Biochemist: The target is a coiled coil domain-containing protein from Methanomicrobiales, possibly just one domain of it, and the binder is a 91-residue minibinder.
Target: MTARTAYEEKIQAQFEEFTAEIEKLKDKARTAKEQAQVDYADQIRDLEALRDDLEKQFETFRASGDEAWDEVRQGLDKAAGELGRALDRALVKLKGL
Starting binder: HHLTRAERIAQLQRRIRNAQLNKKIVMLIYDQRIKRFQARIAAKGTSKKDLKKYKISLENAQEMRAERRADYNQLLVSLRRQLAAAQASPS

Backbone model:
């Protein structure tokens, strides 16, 4: 199978995992004390914005031709990295409780 | 209005300790995630479609773990170099 197809499957799996982790954070925030809900609200909003950006870039990748996909891939890798690091920081804050 | 030498050293020491602690927490998070995917892959009756998905997710988690470990290691190297420089500065 092609490198493009393997990459697409990798990103799809990452996107699904990021989405699941964000939903877990939202569930924890919903059941947290009111002060903690305030502390997490901005982080969740930022995570959802980064997820939406990643989704838009993934759609661009799917529409790209074979020659152009590698350039679009670089932007997509950056967006996935940013979301992953932001999610890790949010999880550290939650676990450090 | 700049930090004193002693204040700069203390600040760097705190940043190093925090980076070490955050590294441990992040590695634990990924280790737990990796263990969950490994268990799903080993589970009897896992469908062929789910098995493929879990193997990709395992590889992604392992790659992200390695990237985060490298990120923290680079941060710690940088902070330790800054600390050494601050300790060597004239007071």
């Amino acid at each position: 199978m092609t490198a493009r197809t393997a990459y697409e499957e990798k990103i799809q799996a990452q996107f699904e995992e990021f989405t699941a982790e964000i939903e877990k954070l939202k569930d924890k925030a919903r059941t947290a004390k009111e002060q903690a809900q305030v502390d997490y609200a901005d982080q969740i909003r930022d995570l959802e914005a980064l997820r939406d950006d990643l989704e838009k870039q993934f759609e661009t990748f799917r529409a790209s031709g074979d020659e152009a996909w590698d350039e679009v891939r670089q932007g997509l890798d950056k967006a996935a990295g940013e979301l992953g690091r932001a999610l890790d920081r949010a999880l550290v804050k939650l676990k450090g409780l | 209005h700049h930090l004193t030498r002693a204040e700069r050293i203390a600040q760097l020491q705190r940043r190093i300790r925090n980076a070490q602690l955050n590294k441990k927490i992040v590695m634990l998070i990924y280790d737990q995630r990796i263990k969950r995917f490994q268990a799903r892959i080993a589970a009897k009756g896992t469908s062929k479609k789910d098995l493929k998905k879990y193997k990709i997710s395992l590889e992604n988690a392992q790659e992200m773990r390695a990237e985060r470990r490298a990120d923290y290691n680079q941060l710690l190297v940088s902070l330790r170099r800054q600390l050494a420089a601050a300790q060597a500065s004239p007071s």
Where does the binder sit, and how far can we trust what follows?

Structural biologist: Everything here is computed, not measured: the structures are models, and each verdict on binding is a prediction resting on how the modelled interface scores. The site is helical, with one target stretch running from E9 to K24 and another from G81 to V92. It mixes acids (E9, E16, E17, E21, D88), bases (K10, K24, R85) and greasy residues (A13, F18, L87, L91, V92). Two binder helices cover it. On helix 1, I25 lies against V92, I29 against L91 and K95, F37 against E17, and Y30 hydrogen-bonds to D88. On helix 2, K52 pairs with E9 and E63 with K10, I56 rests on E9 and A13, N60 hydrogen-bonds to the backbone of K10, M64 covers F18, and R68 lies along R85 despite the matching charge. This starting binder is the current lead.

Biochemist: Take F37A on helix 1 plus R68Y on helix 2. Is the pair favourable or unfavourable for binding?

Structural biologist: Unfavourable, by a large predicted margin, so the current lead stays. F37 packs against the target's E17 and R68 against R85, but the model finds no placement it trusts for the mutant. Alanine is much smaller than phenylalanine, which may cost packing. The two replacements came together, so neither can be blamed alone.

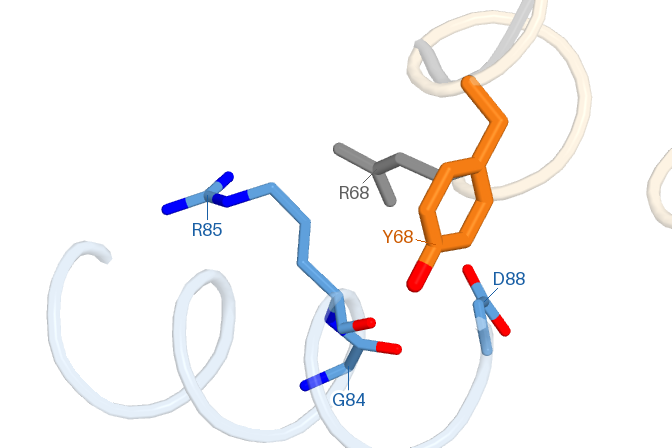
R68Y laid onto the earlier design's pose, near target residues G84, R85 and D88; old side chain gray, new one orange, target blue. Only one of the repeated predictions is pictured each time, with dashes for its possible hydrogen bonds; the description keeps to bonds found in a majority of the models.

Biochemist: Next is K52N on helix 2. How does this mutant bind compared with the current lead?

Structural biologist: About as well, according to the prediction, and the lead is unchanged. K52 forms a salt bridge with the target's E9, whereas N52 only grazes that residue. Asparagine has no charge to offer the acid, so this salt bridge probably contributes little to the predicted binding.

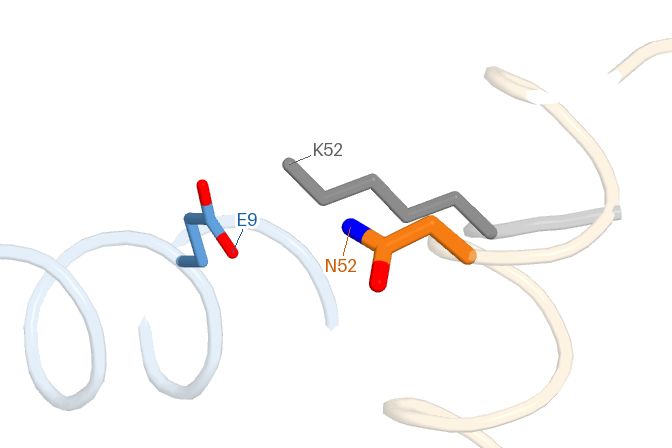
K52N beside target residue E9.

Biochemist: Suppose V26T on helix 1 and M64K on helix 2 were present. Would this become a poorer binder?

Structural biologist: Yes, a much poorer one is predicted, and the lead stands. V26 has only a marginal contact with V92, while M64 covers the target's F18. The modelled pose of the mutant can't be relied on. Putting a charged lysine where methionine meets an aromatic ring is a plausible problem, but V26T changed too, so the cause stays open.

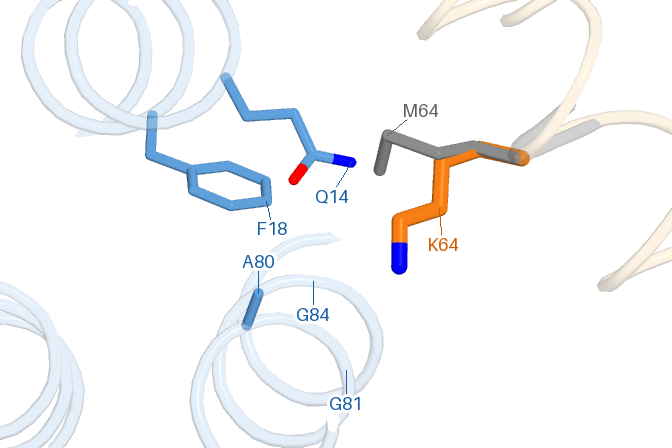
M64K laid onto the earlier design's pose, near target residues Q14, F18, A80, G81 and G84.

Biochemist: What do R33Y on helix 1 and R68N on helix 2 do to the interaction?

Structural biologist: They are predicted to loosen it greatly, so they are not carried forward. R33 lies at the edge of E17, E21 and L91, and R68 rests on R85. Once again the mutant yields no dependable pose. Both replacements remove a positive charge near target acids, which may matter, though the pair can't be separated.

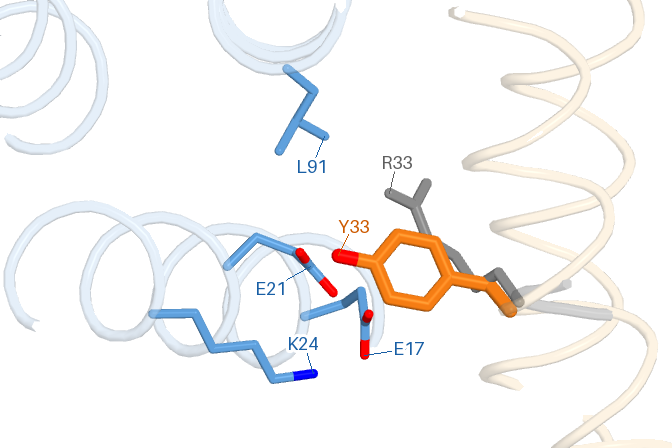
R33Y laid onto the earlier design's pose, near target residues E17, E21, K24 and L91.

Biochemist: Now a single replacement, K53V on helix 2. What does it do to the strength of the complex?

Structural biologist: It weakens the complex severely in the prediction, and the lead is kept. That is surprising, because K53 has only a slight contact with the target's E16, and the mutant's pose is too uncertain to show what replaces it. Valine loses the positive charge facing that acid, but so small a contact doesn't fully explain so large a drop.

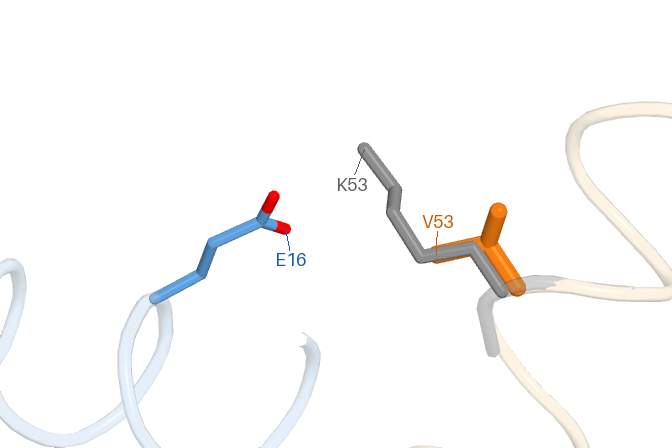
K53V laid onto the earlier design's pose, near target residue E16.

Biochemist: Could I25L on helix 1 together with N60D on helix 2 weaken the interaction?

Structural biologist: Yes, the expected loss is large, and the lead holds its place. I25 packs on V92. N60 packs on Q14 and hydrogen-bonds to the backbone of the target's K10. The model has no trustworthy arrangement for the mutant. I25L swaps one greasy side chain for another of equal size, while N60D turns a neutral group into a negative one. The second looks like the harsher change, but that is only a suspicion.

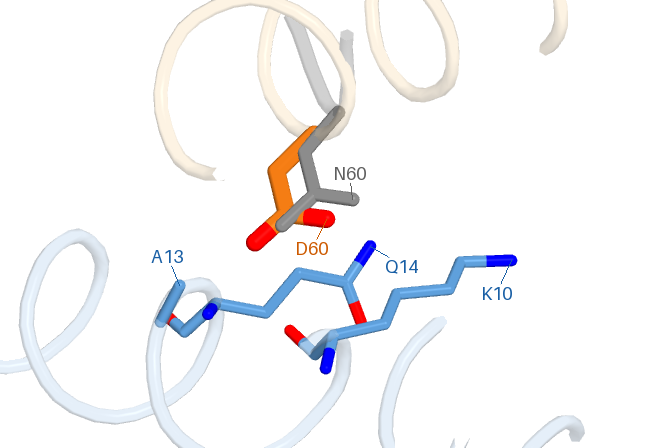
N60D laid onto the earlier design's pose, near target residues K10, A13 and Q14.

Biochemist: Back to position 37, this time with F37R alone. Favourable or unfavourable?

Structural biologist: Unfavourable; the predicted binding is plainly worse, and the lead remains. F37 packs on the target's E17. Arginine might be expected to pair with that acid, yet the model is not confident of any pose that would show it. Losing the aromatic ring may cost more than the new charge returns.

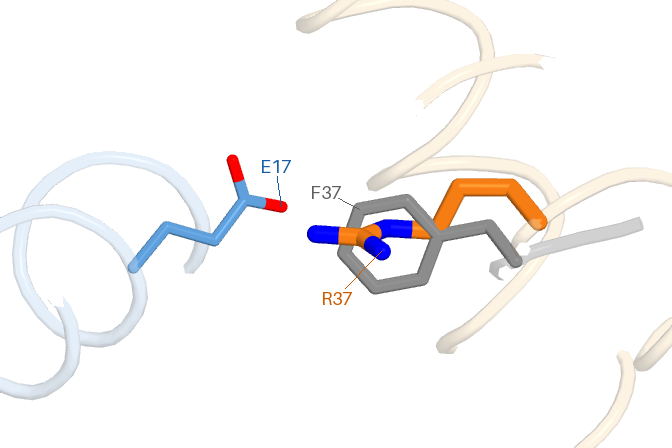
F37R near target residue E17.

Biochemist: And F37Y, which keeps a ring at that position? How does it bind relative to the current lead?

Structural biologist: Just about equally, in the prediction, so the lead doesn't change. F37 packs on E17; Y37 hydrogen-bonds to it instead, and nearby I25 gains packing on the target's K95. Tyrosine is still aromatic, which probably explains why it is tolerated, but the added hydrogen bond brings no visible gain.

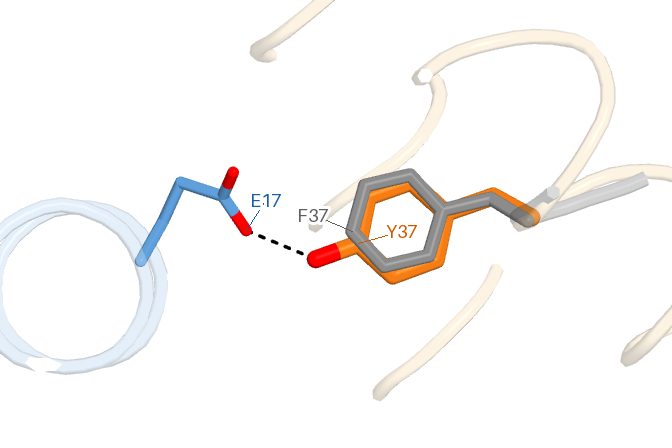
F37Y near target residue E17.

Biochemist: Suppose I25W on helix 1 and A61Y on helix 2 were both present. Would the binder be poorer for it?

Structural biologist: No, a better one is predicted, and this mutant becomes the current lead. I25 packs on V92 alone, while W25 reaches both V92 and K95. A61 has no lasting contact with the target, whereas Y61 packs on E17 and hydrogen-bonds to it. I29 gives up its packing on K95. Larger aromatic side chains probably cover more of the target here, but the two shares of the gain are unknown.

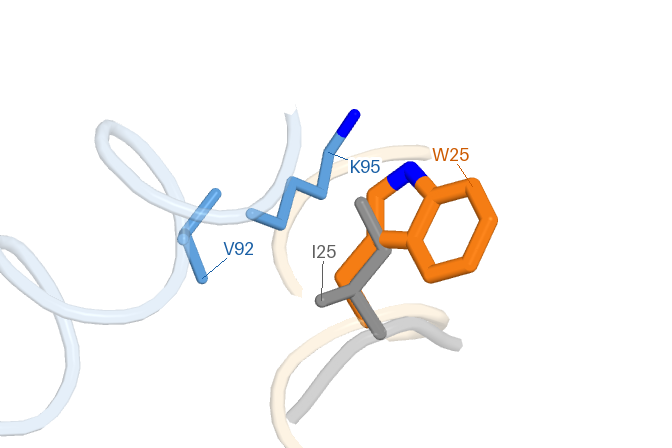
I25W near target residues V92 and K95.

Biochemist: With W25 and Y61 now in the lead, what do V26A and R36Q, both on helix 1, do to the interaction?

Structural biologist: The prediction has them loosening it badly, so neither is adopted. In this lead V26 packs on D88, and R36 sits near the target's K24, a like charge. The mutant's own contacts can't be read with confidence. Removing R36's charge might have been expected to ease repulsion, but no benefit appears. Alanine's smaller size may hurt at 26, though the pairing hides which replacement matters.

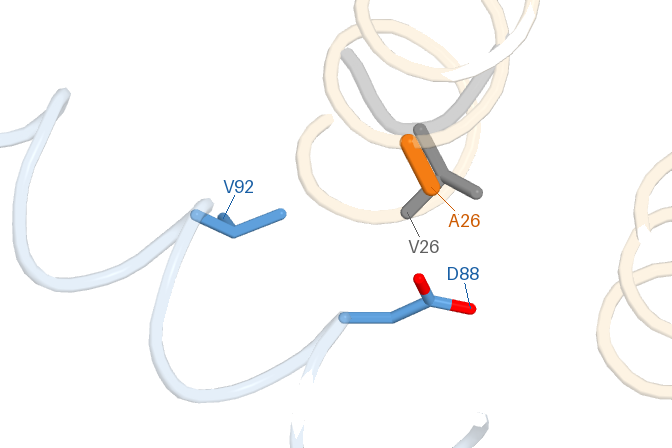
V26A near target residues D88 and V92.

Biochemist: What do V26N and I29L, again both on helix 1, do to the strength of the complex?

Structural biologist: Together they weaken it heavily, by prediction, and the lead is retained. V26 packs on D88 and I29 on L91, and the model can't place the mutant securely. V26N puts a polar group where a greasy one was, while I29L stays greasy, so position 26 is the likelier source of trouble. The pair alone can't prove it.

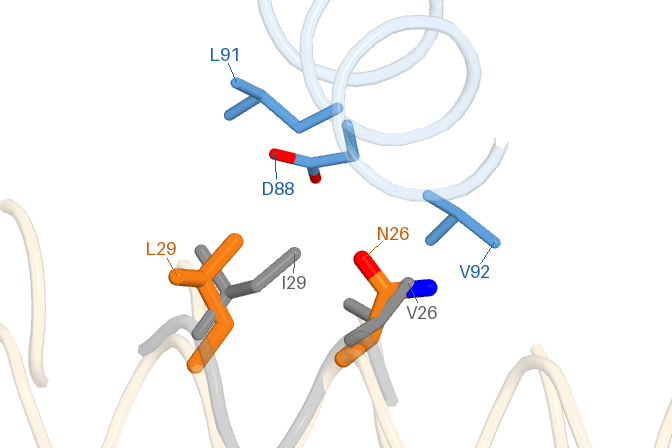
I29L and V26N laid onto the earlier design's pose, near target residues D88, L91 and V92.

Biochemist: Could Y30F plus R33V, on the same helix, weaken the interaction?

Structural biologist: Yes, and the modelled loss is large; the lead is untouched. Y30 packs on the target's D88 and hydrogen-bonds to it, while R33 forms salt bridges with E21 and D88. Phenylalanine lacks the hydroxyl and valine lacks the charge, so both ways of satisfying those acids probably suffer. The mutant has no firm pose to confirm this, and the two effects remain tangled.

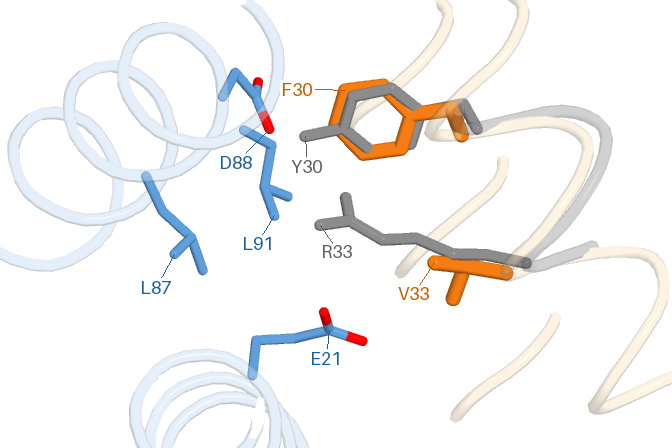
R33V and Y30F laid onto the earlier design's pose, near target residues E21, L87, D88 and L91.

Biochemist: Consider F37R on helix 1 with I56R on helix 2. Favourable or unfavourable?

Structural biologist: Strongly unfavourable in the prediction, so the lead carries on. F37 packs on E17 and I56 on E9, and the mutant gives no reliable pose. F37R alone was already predicted to be worse in the earlier lead. The heavier drop here hints that I56R does harm too, perhaps by placing a charge where a greasy side chain sat, but the backgrounds differ.

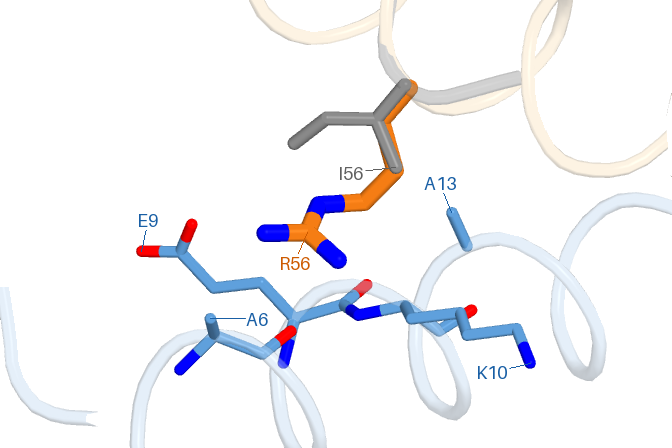
I56R laid onto the earlier design's pose, near target residues A6, E9, K10 and A13.

Biochemist: How does the mutant with V26I and F37A, both on helix 1, compare with the current lead?

Structural biologist: It is predicted to bind more weakly, a plain loss, and it is set aside. V26 packs on D88; I26 keeps that and adds V92. F37 packs on E17, but A37 has no lasting contact with the target. The larger side chain at 26 evidently doesn't make up the difference, and the lost aromatic bulk at 37 is the likelier cause, though the pair isn't split.

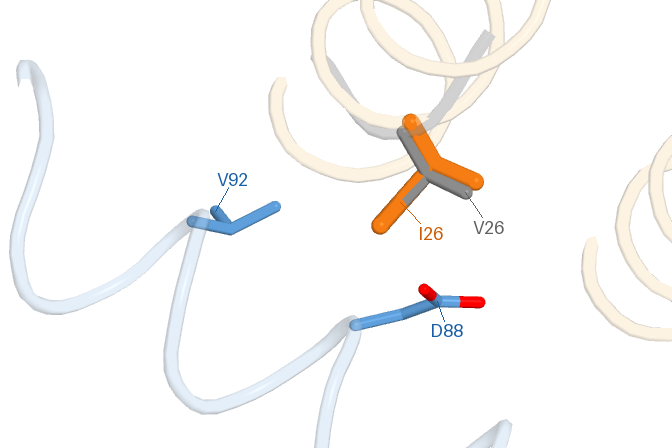
V26I near target residues D88 and V92.

Biochemist: Suppose M64Q on helix 2 were present by itself. Would this be a poorer binder?

Structural biologist: Yes, a far poorer one by prediction, and the lead survives. M64 packs on the target's F18, while Q64 only skims F18 and Q14. Elsewhere, V26 loses its packing on D88 and R33 its salt bridge with E21. Glutamine is more polar than methionine and probably suits an aromatic neighbour less well.

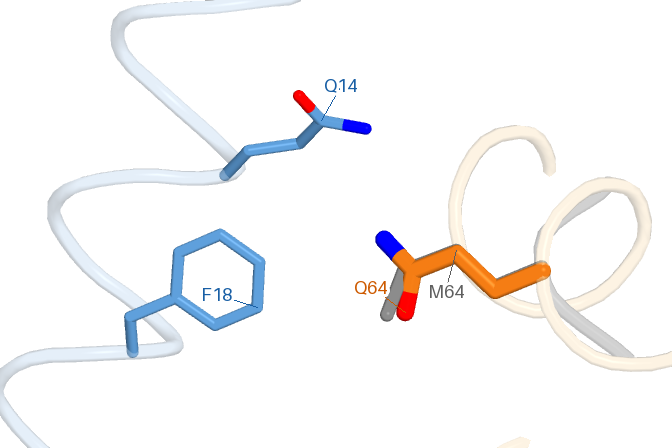
M64Q near target residues Q14 and F18.

Biochemist: Now I29L on helix 1, without any partner. What does it do to the interaction?

Structural biologist: It tightens it, according to the model, and the mutant becomes the new current lead. I29 packs on L91; L29 packs on both L91 and D88, although V26 loses its packing on D88. The side chain is equally greasy and equal in size, so its different shape may simply fit better. This also makes V26N the stronger suspect in the earlier pair.

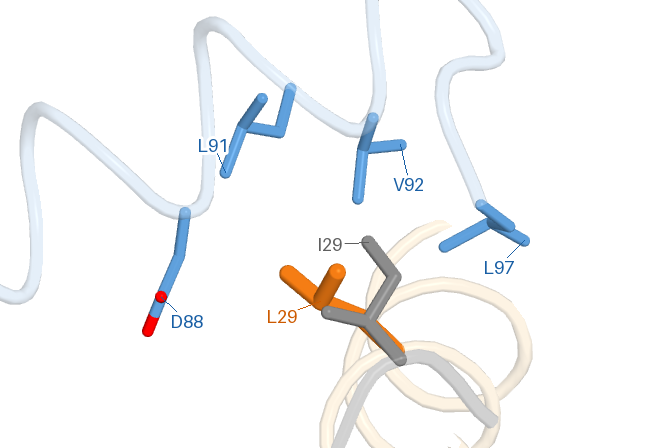
I29L near target residues D88, L91, V92 and L97.

Biochemist: Next, L21R on helix 1 and D71E on helix 2. What do they do to the strength of the complex?

Structural biologist: They strengthen it in the prediction, and both are carried into the lead. The contacts don't explain why. Neither L21 nor R21 has a lasting contact with the target, and both D71 and E71 form a salt bridge with the target's R85. The acid's charge is preserved, but the source of the gain is unclear.

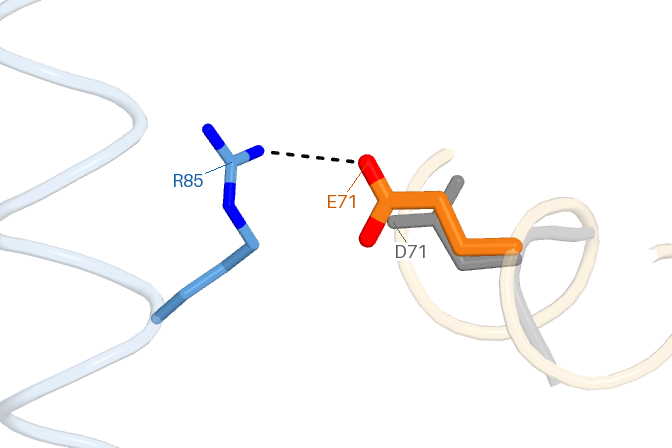
D71E near target residue R85.

Biochemist: Where does that leave the design?

Structural biologist: This last mutant is the overall best, predicted to bind far better than the starting binder. It carries L21R, I25W, I29L, A61Y and D71E.
Final design: HHLTRAERIAQLQRRIRNAQRNKKWVMLLYDQRIKRFQARIAAKGTSKKDLKKYKISLENYQEMRAERRAEYNQLLVSLRRQLAAAQASPS

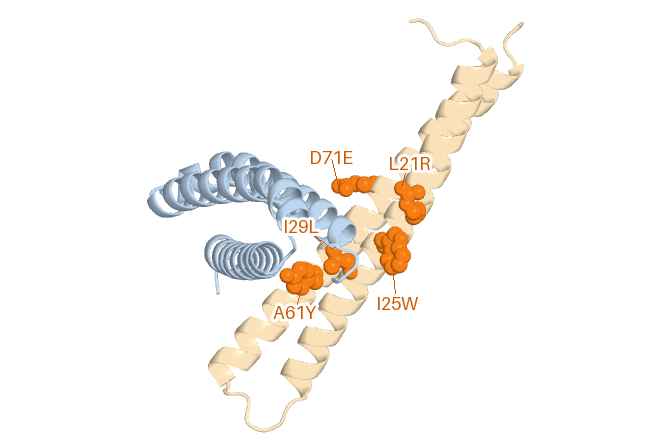
The whole final complex, with the target pale blue, the binder pale orange, and the side chains that differ from the start shown as orange spheres.

Biochemist: So what does this target want from a binder?

Structural biologist: On helix 1, the predictions favour greasy or aromatic side chains facing the target's L91 and V92: leucine at 29, which won alone, and tryptophan at 25, which won alongside Y61. Position 37 wants an aromatic ring against E17. Phenylalanine and tyrosine do equally well, arginine does worse, and alanine appeared only in losing pairs. Y30 and R33 are best kept for the acids E21 and D88, though they were never tested singly.

On helix 2, M64 belongs over F18; glutamine alone is costly there, and lysine fell in a pair. K53 should keep its positive charge near E16, while K52 can be replaced by asparagine at little predicted cost. I56 probably needs to stay greasy, and N60 neutral. Tyrosine at 61 suits E17, and an acid at 71 suits R85. R68 looks worth keeping, since both pairs that removed it fell sharply.

What to avoid, then, is polar or charged side chains in the greasy contacts, and the loss of positive charge beside the target's acids, with K52 as the exception. Position 26 is less certain: threonine, alanine and asparagine all appeared in losing pairs, so valine is the cautious choice.